# A nanobody against an archaeal DUF552 protein

The starting design was a 119-residue nanobody modelled against a DUF552 domain-containing protein from a Candidatus Aenigmatarchaeota archaeon. It sat across a helical face and the neighbouring strands. Every structure and outcome described here came from computation rather than measurement.

Target sequence: MALRDFLPRKKEEVGEEEIKVIDEERVKEEEKIKIKIEKLVKSEDVDKIIRFARQMVVIVKTQELQKKDFGYMQTLIEKLKRNCKQNKIDIVGTQDGYLILAPSFVEIARE

Starting nanobody: QVQLQESGGGLVQSGGSLRLSCAASRNFNGFGVMGWYRQAPGNQRELVASILSGVSTNYVDSVKGRFTISRDIAENTVYLQMNSLNPEDTAVYYCKGFFWEEDDFGDYWGKGTQVTVSS

Backbone model:
């Protein structure tokens, strides 16, 4: 689908303006990539996060879990990592205490 | 292979202070939690303090207000400043690290450093 059919409305093609506007709105909605922020606090959160991360970028907060139980945090993060591998979800840890999960059509660039 | 090296343990009188250091043999710029555990004779190893990514700290209640954990990210070192020590703080103190590495997490323990607080 060619995006150039979605030109600014100021200089739209006459005679097909209504159809063109509709196509632009539909394509713009289909092109949006969702980012969801989730907390990892308990074991069932892993399943929820993976379900979202198959289709959108998920940013996972771990700070609350660290305050509760360092060892349990480790266990849940390791479970999350295994599920990412099984579902072709990319995962990275950031120095701010977040995990970033990306579905197979999104690449997390390393540097 | 990453190594954690503790230092700063020793004998101190009650009311005194010590500063423990834990240096990692490799620099980690991503996600990381470092912390201190301690084990007194006859007890299980317990968490004392932890620091997530250099900013978010947590302490066991018995050390709050007396101990301070901090991290020098550039030196890949975590510190535990221990003030107002009492004999109940006597234990082997272990450094622990859980770090994001290239494509997975690494889990590491130091060999421990003895802290002895005399009356």

Numbering runs sequentially along each chain, without an antibody scheme. The binder's Val33, Leu47, Ser50, Lys96 and Phe98 surrounded the target's helical Phe70. Phe31 in CDR1 lay between helix and strands, while CDR2 met the target's Gln66. In CDR3, Trp100 covered target residues Ile91 to Gly93, and Phe105 rested against the target's Ile77.

## V33I/N58K/D103T

The variant V33I/N58K/D103T performed about as well as the parent sequence in silico and was not kept. The binder's Lys58 reached beyond target Lys67 to Lys68 and Asp69, but Ile33 lost valine's contact with target Met73. Position 103, previously just brushing target Lys81, made no lasting contact. Gains and losses may have cancelled.

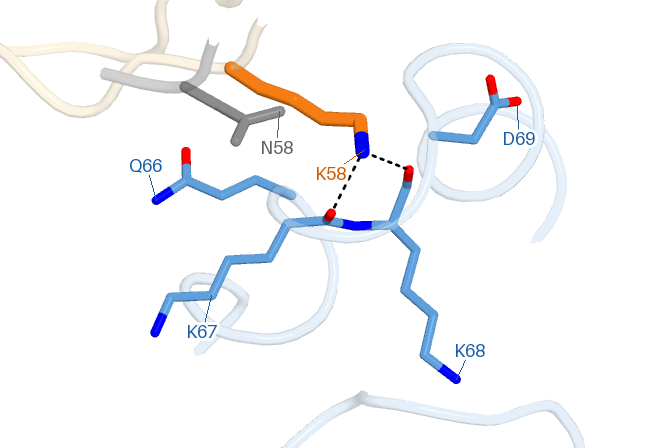
N58K is shown with the old side chain in gray, the new one in orange, and target residues Gln66, Lys67, Lys68 and Asp69 in blue. Here and below, any dashes link polar atoms that lie close in one sampled model; only those that persist from model to model count as bonds in the text.

## G35Q

The calculation strongly disfavored G35Q, and no reliable binding arrangement emerged. The binder's Gly35, in CDR1, had grazed target Phe70. Glycine has no side chain, so glutamine probably crowded the space that this ring occupied.

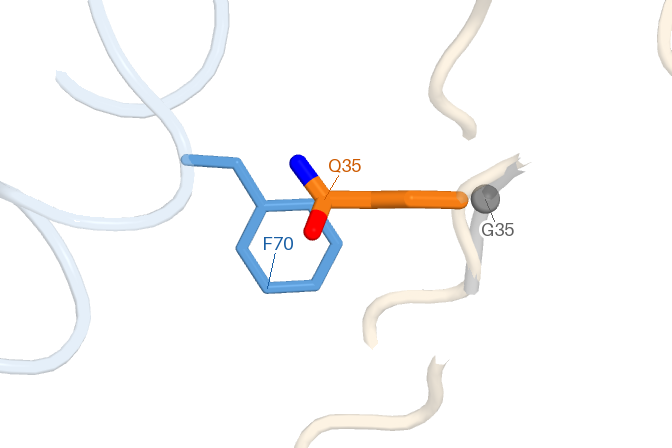
G35Q is laid onto the earlier design's pose, beside target Phe70.

## N58W/D104Y/F105M

Together, N58W/D104Y/F105M underperformed badly in silico, leaving the complex uncertain. The replacements altered the binder's hydrogen bond donor to the target Lys67 backbone, the acid beside target Lys81 and the ring against target Ile77. None could be blamed individually.

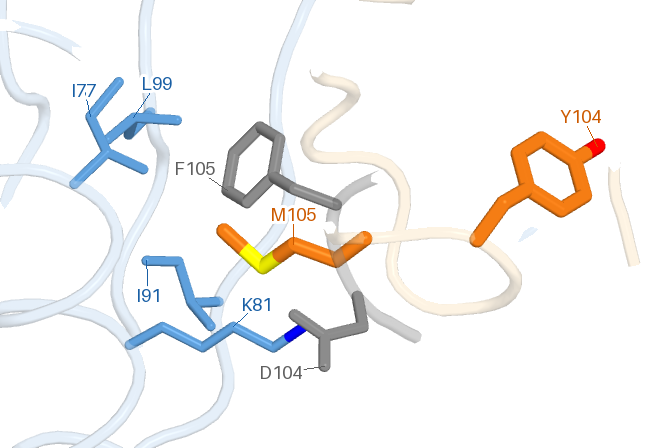
F105M and D104Y are shown with target Ile77, Lys81, Ile91 and Leu99.

## N29R/L52F

N29R/L52F outperformed the parent sequence in silico and took its place. The binder's Arg29, like the asparagine before it, only skimmed target Gln95. Phe52 in CDR2 kept leucine's contacts with target Gln66 and Gly97 but lost Gln63. A flat ring may suit that surface, although the contacts did not clearly explain the gain, and neither replacement was tested alone.

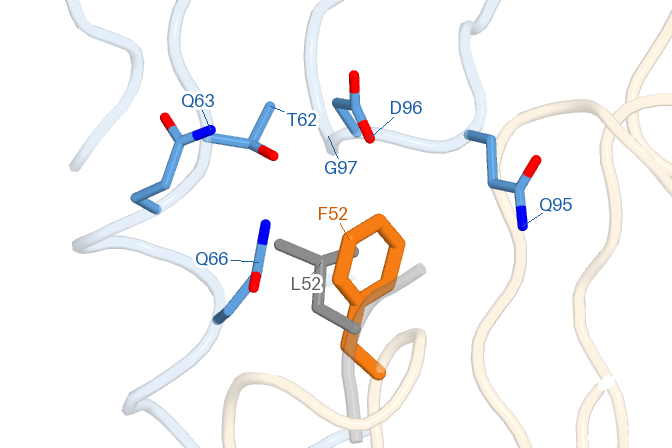
L52F is shown with target Thr62, Gln63, Gln66 and Gln95 to Gly97.

## F31R

With F31R, the variant was heavily disfavored by the calculation and could not be placed reliably. The binder's Phe31 had nestled among target Thr62, Ile77, Gly93, Gly97 and Leu99. Burying a charge in this largely nonpolar hollow was probably costly.

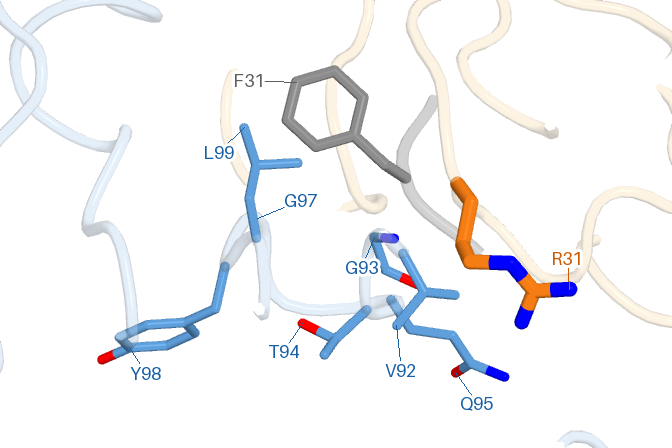
F31R is shown with target Val92 to Gln95 and Gly97 to Leu99.

## G35E/F52Y/D104T

G35E/F52Y/D104T greatly underperformed in silico, giving no trustworthy model of the complex. The binder gained a hydroxyl at position 52 and lost the acid that had formed a salt bridge with target Lys81. It also acquired a side chain at position 35, beside target Phe70. Given G35Q, crowding there was a plausible but unisolated cause.

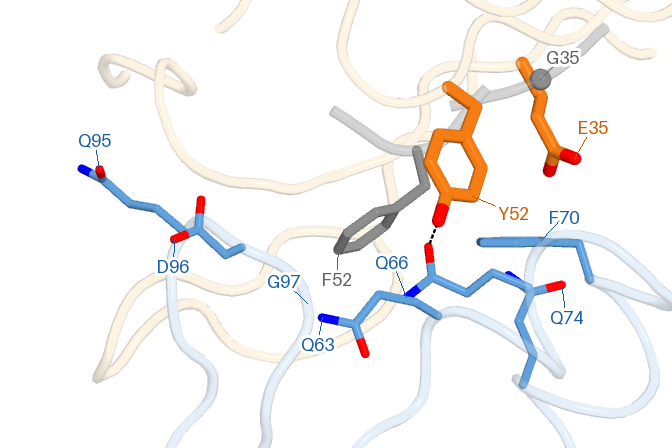
F52Y and G35E are shown with target Gln63, Gln66, Phe70, Gln74 and Gln95 to Gly97.

## F31L/G54L

The pair F31L/G54L was strongly disfavored by the calculation, with no dependable placement on the target. The binder's position 31 became smaller but stayed hydrophobic, while Gly54 in CDR2, which had made no persistent contact, gained a side chain. The earlier contacts did not account for so large a drop.

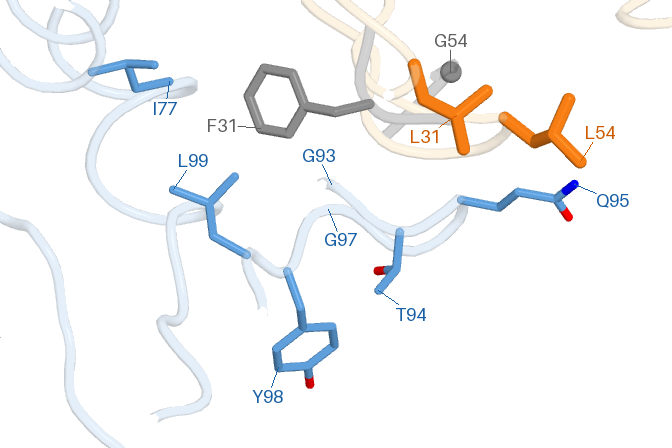
F31L and G54L are shown with target Ile77, Gly93 to Gln95 and Gly97 to Leu99.

## G54L/V55G/F98Y

The calculation favored G54L/V55G/F98Y, which became the parent sequence. The binder's Leu54 lay against target Gln63 and Gln66, and its backbone hydrogen-bonded to Gln66. Position 55 remained out of contact, though glycine may have helped the loop adjust. In CDR3, Tyr98 preserved phenylalanine's contacts with target Phe70, Gln74, Ile77 and Glu78 and added a hydrogen bond to Glu78. Tyrosine seemed suited to this boundary between nonpolar and charged surface, but the credit belonged to the set.

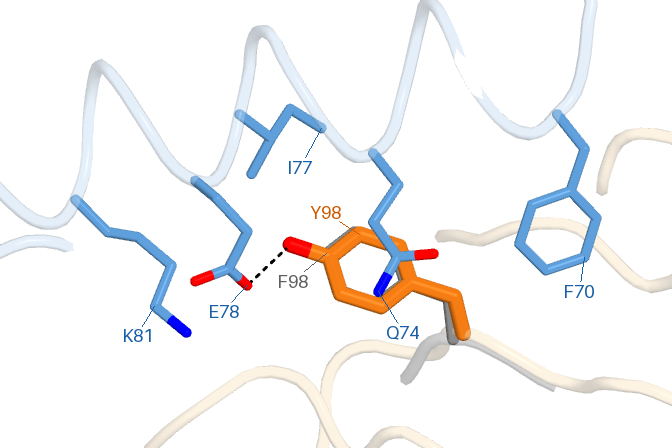
F98Y is shown with target Phe70, Gln74, Ile77, Glu78 and Lys81.

## W100T

W100T underperformed the parent sequence in silico and was dropped. The binder's Trp100 had covered target Ile91, Val92 and Gly93 and hydrogen-bonded to the Gly93 backbone. Threonine made only glancing contacts, suggesting that it was too short to cover the strand or supply that bond.

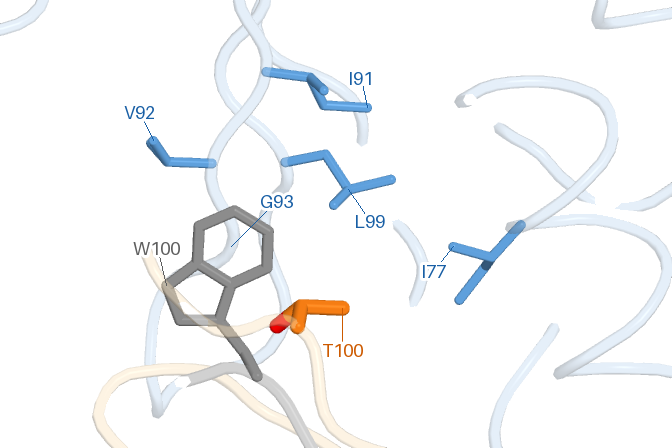
W100T is shown with target Ile77, Ile91, Val92, Gly93 and Leu99.

## F31Q/G97S

F31Q/G97S was sharply disfavored by the calculation, and its position on the target was unresolved. The binder's Gln31 brought a polar amide to the hollow lined by target Met73, Ile77 and Leu99, while its Ser97 added bulk near target Phe70. Either could have been harmful.

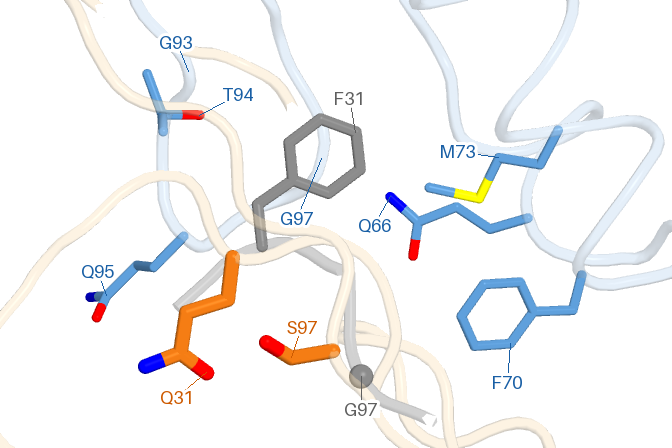
F31Q and G97S are shown with target Gln66, Phe70, Met73, Gly93 to Gln95 and Gly97.

## F105W

The single replacement F105W underperformed by a wide margin in silico. The binder's Phe105 had touched target Ile77, Lys81 and Leu99, whereas tryptophan retained only Ile77. The binder's Phe31 also lost contact with that isoleucine, so the larger ring may have disturbed its neighbours.

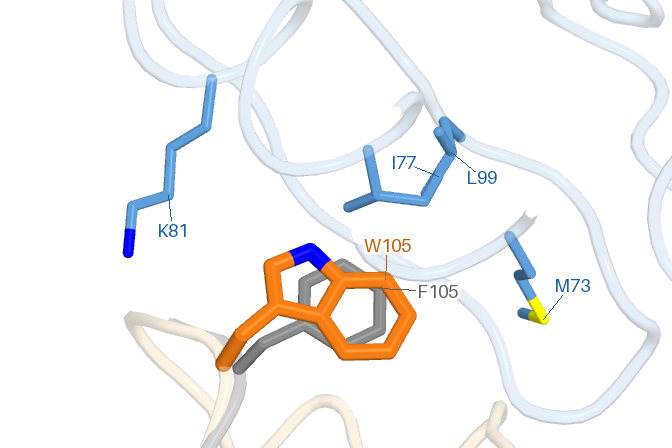
F105W is shown with target Met73, Ile77, Lys81 and Leu99.

## L54Y

The calculation heavily disfavored L54Y. The binder's Tyr54 kept contact with target Gln63 and Gln66 and extended to Asp96 and Gly97, exchanging the hydrogen bond to Gln66 for one to the Asp96 backbone. Elsewhere, the binder's Tyr37 and Ser50 lost interactions with target Phe70. The local gains may have come at the cost of shifting the whole nanobody.

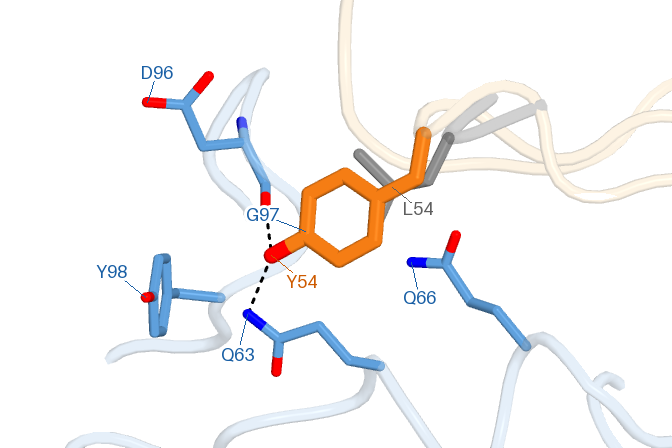
L54Y is shown with target Gln63, Gln66 and Asp96 to Tyr98.

## F31L/S53N/D107I

In silico, F31L/S53N/D107I underperformed the parent sequence severely. The binder's Leu31 stayed in the hollow, losing target Ile77 but gaining Gln66 and a backbone hydrogen bond with Thr94. Asn53 lost serine's light touch on target Gln66. Ile107 still met target Gln74 but could not hydrogen-bond to it as aspartate had, a possible source of the penalty.

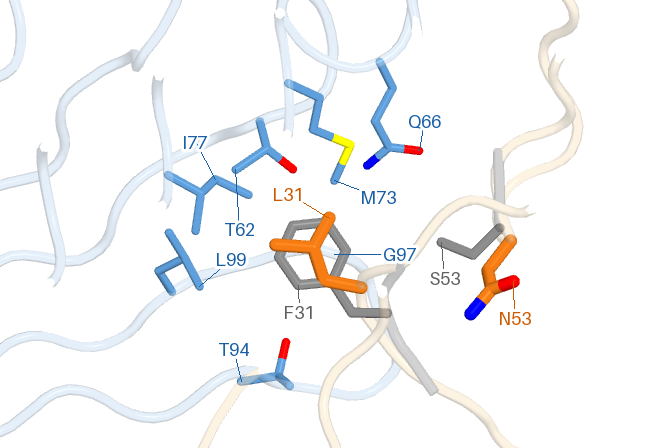
F31L and S53N are shown with target Thr62, Gln66, Met73, Ile77, Thr94, Gly97 and Leu99.

## F105Y

F105Y was disfavored by the calculation. Like tryptophan, the binder's Tyr105 kept target Ile77 but lost Lys81 and Leu99, and the binder's Phe31 slipped away from target Thr62, Ile77 and Leu99. Even an added hydroxyl appeared to be more than this site accommodated.

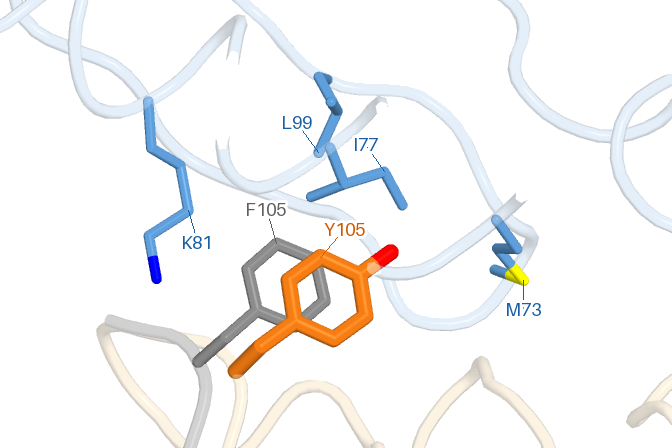
F105Y is shown with target Met73, Ile77, Lys81 and Leu99.

## F31L

On its own, F31L outperformed the parent sequence in silico and was carried forward. The binder's Leu31 retained target Thr62, Gly97 and Leu99 while giving up Met73 and Ile77, and the binder's Ser53 gained a backbone hydrogen bond to target Gln66. The smaller side chain may have let CDR2 settle.

This result pointed to S53N, D107I or both as the liability in F31L/S53N/D107I. It also showed that context mattered, since Leu31 and Leu54 had fared poorly together before V55G and F98Y were present.

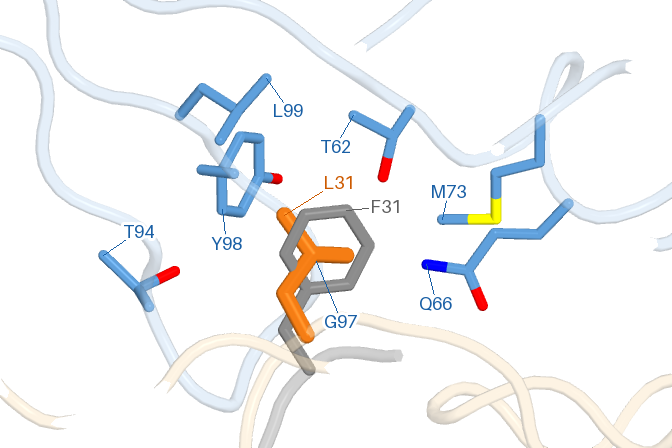
F31L is shown with target Thr62, Gln66, Met73, Thr94 and Gly97 to Leu99.

## L31F/W100F

L31F/W100F was strongly disfavored by the calculation. The binder's restored Phe31 regained target Met73 but lost Leu99. Phe100 merely grazed target Gly93, losing tryptophan's contact with Val92 and its hydrogen bond to the Gly93 backbone. Both replacements probably contributed, given the results for F31L and W100T.

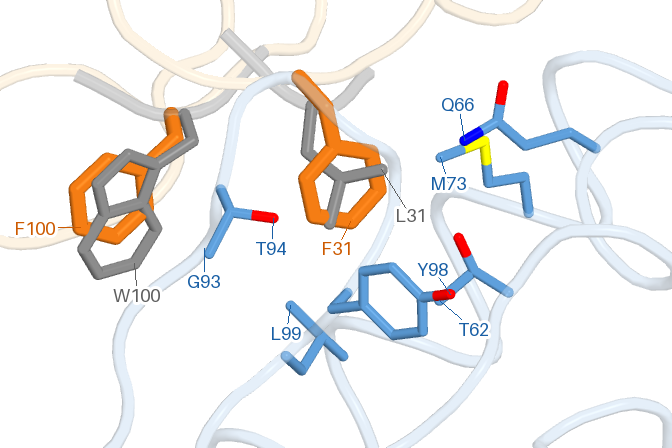
L31F and W100F are shown with target Thr62, Gln66, Met73, Gly93, Thr94, Tyr98 and Leu99.

## The resulting design

The best design carried N29R/F31L/L52F/G54L/V55G/F98Y. It far outperformed the starting nanobody in silico, and its interface was predicted with confidence.

Final nanobody: QVQLQESGGGLVQSGGSLRLSCAASRNFRGLGVMGWYRQAPGNQRELVASIFSLGSTNYVDSVKGRFTISRDIAENTVYLQMNSLNPEDTAVYYCKGYFWEEDDFGDYWGKGTQVTVSS

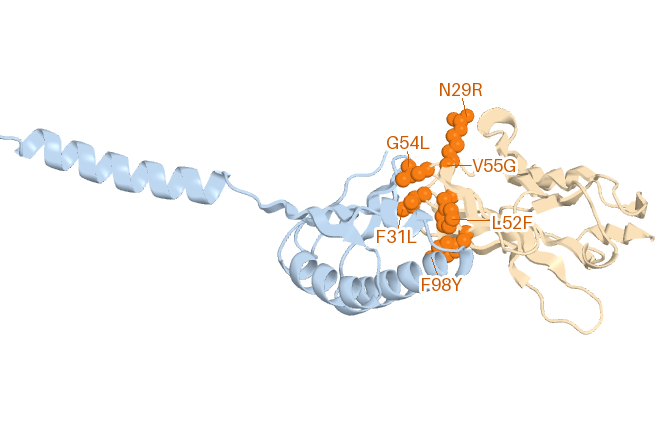
The final complex is shown with the target in pale blue, the binder in pale orange and the side chains that differ from the start as orange spheres.

## What this target wants from a binder

The predictions favored enclosing target Phe70 with the binder's Val33, Tyr37, Leu47, Ser50, Lys96 and Tyr98, while leaving glycine at position 35. They favored a hydrophobic residue at binder position 31, with leucine preferred in the final context. Trp100 supplied both breadth and a hydrogen bond donor at the target's strand, and Phe105 suited the site by target Ile77 and Leu99 better than either larger ring.

The favored designs also placed the binder's Phe52 and Leu54 around target Gln66. They paired binder Tyr98 with target Glu78, Asp104 with Lys81, and Asp107 with Gln74, although these features were not tested individually.

The predictions argued against long side chains at binder position 35, charged or polar ones at 31, smaller ones at 100, larger rings at 105 and tyrosine at 54. Extra local contacts did not ensure better predicted binding when the rest of the interface shifted.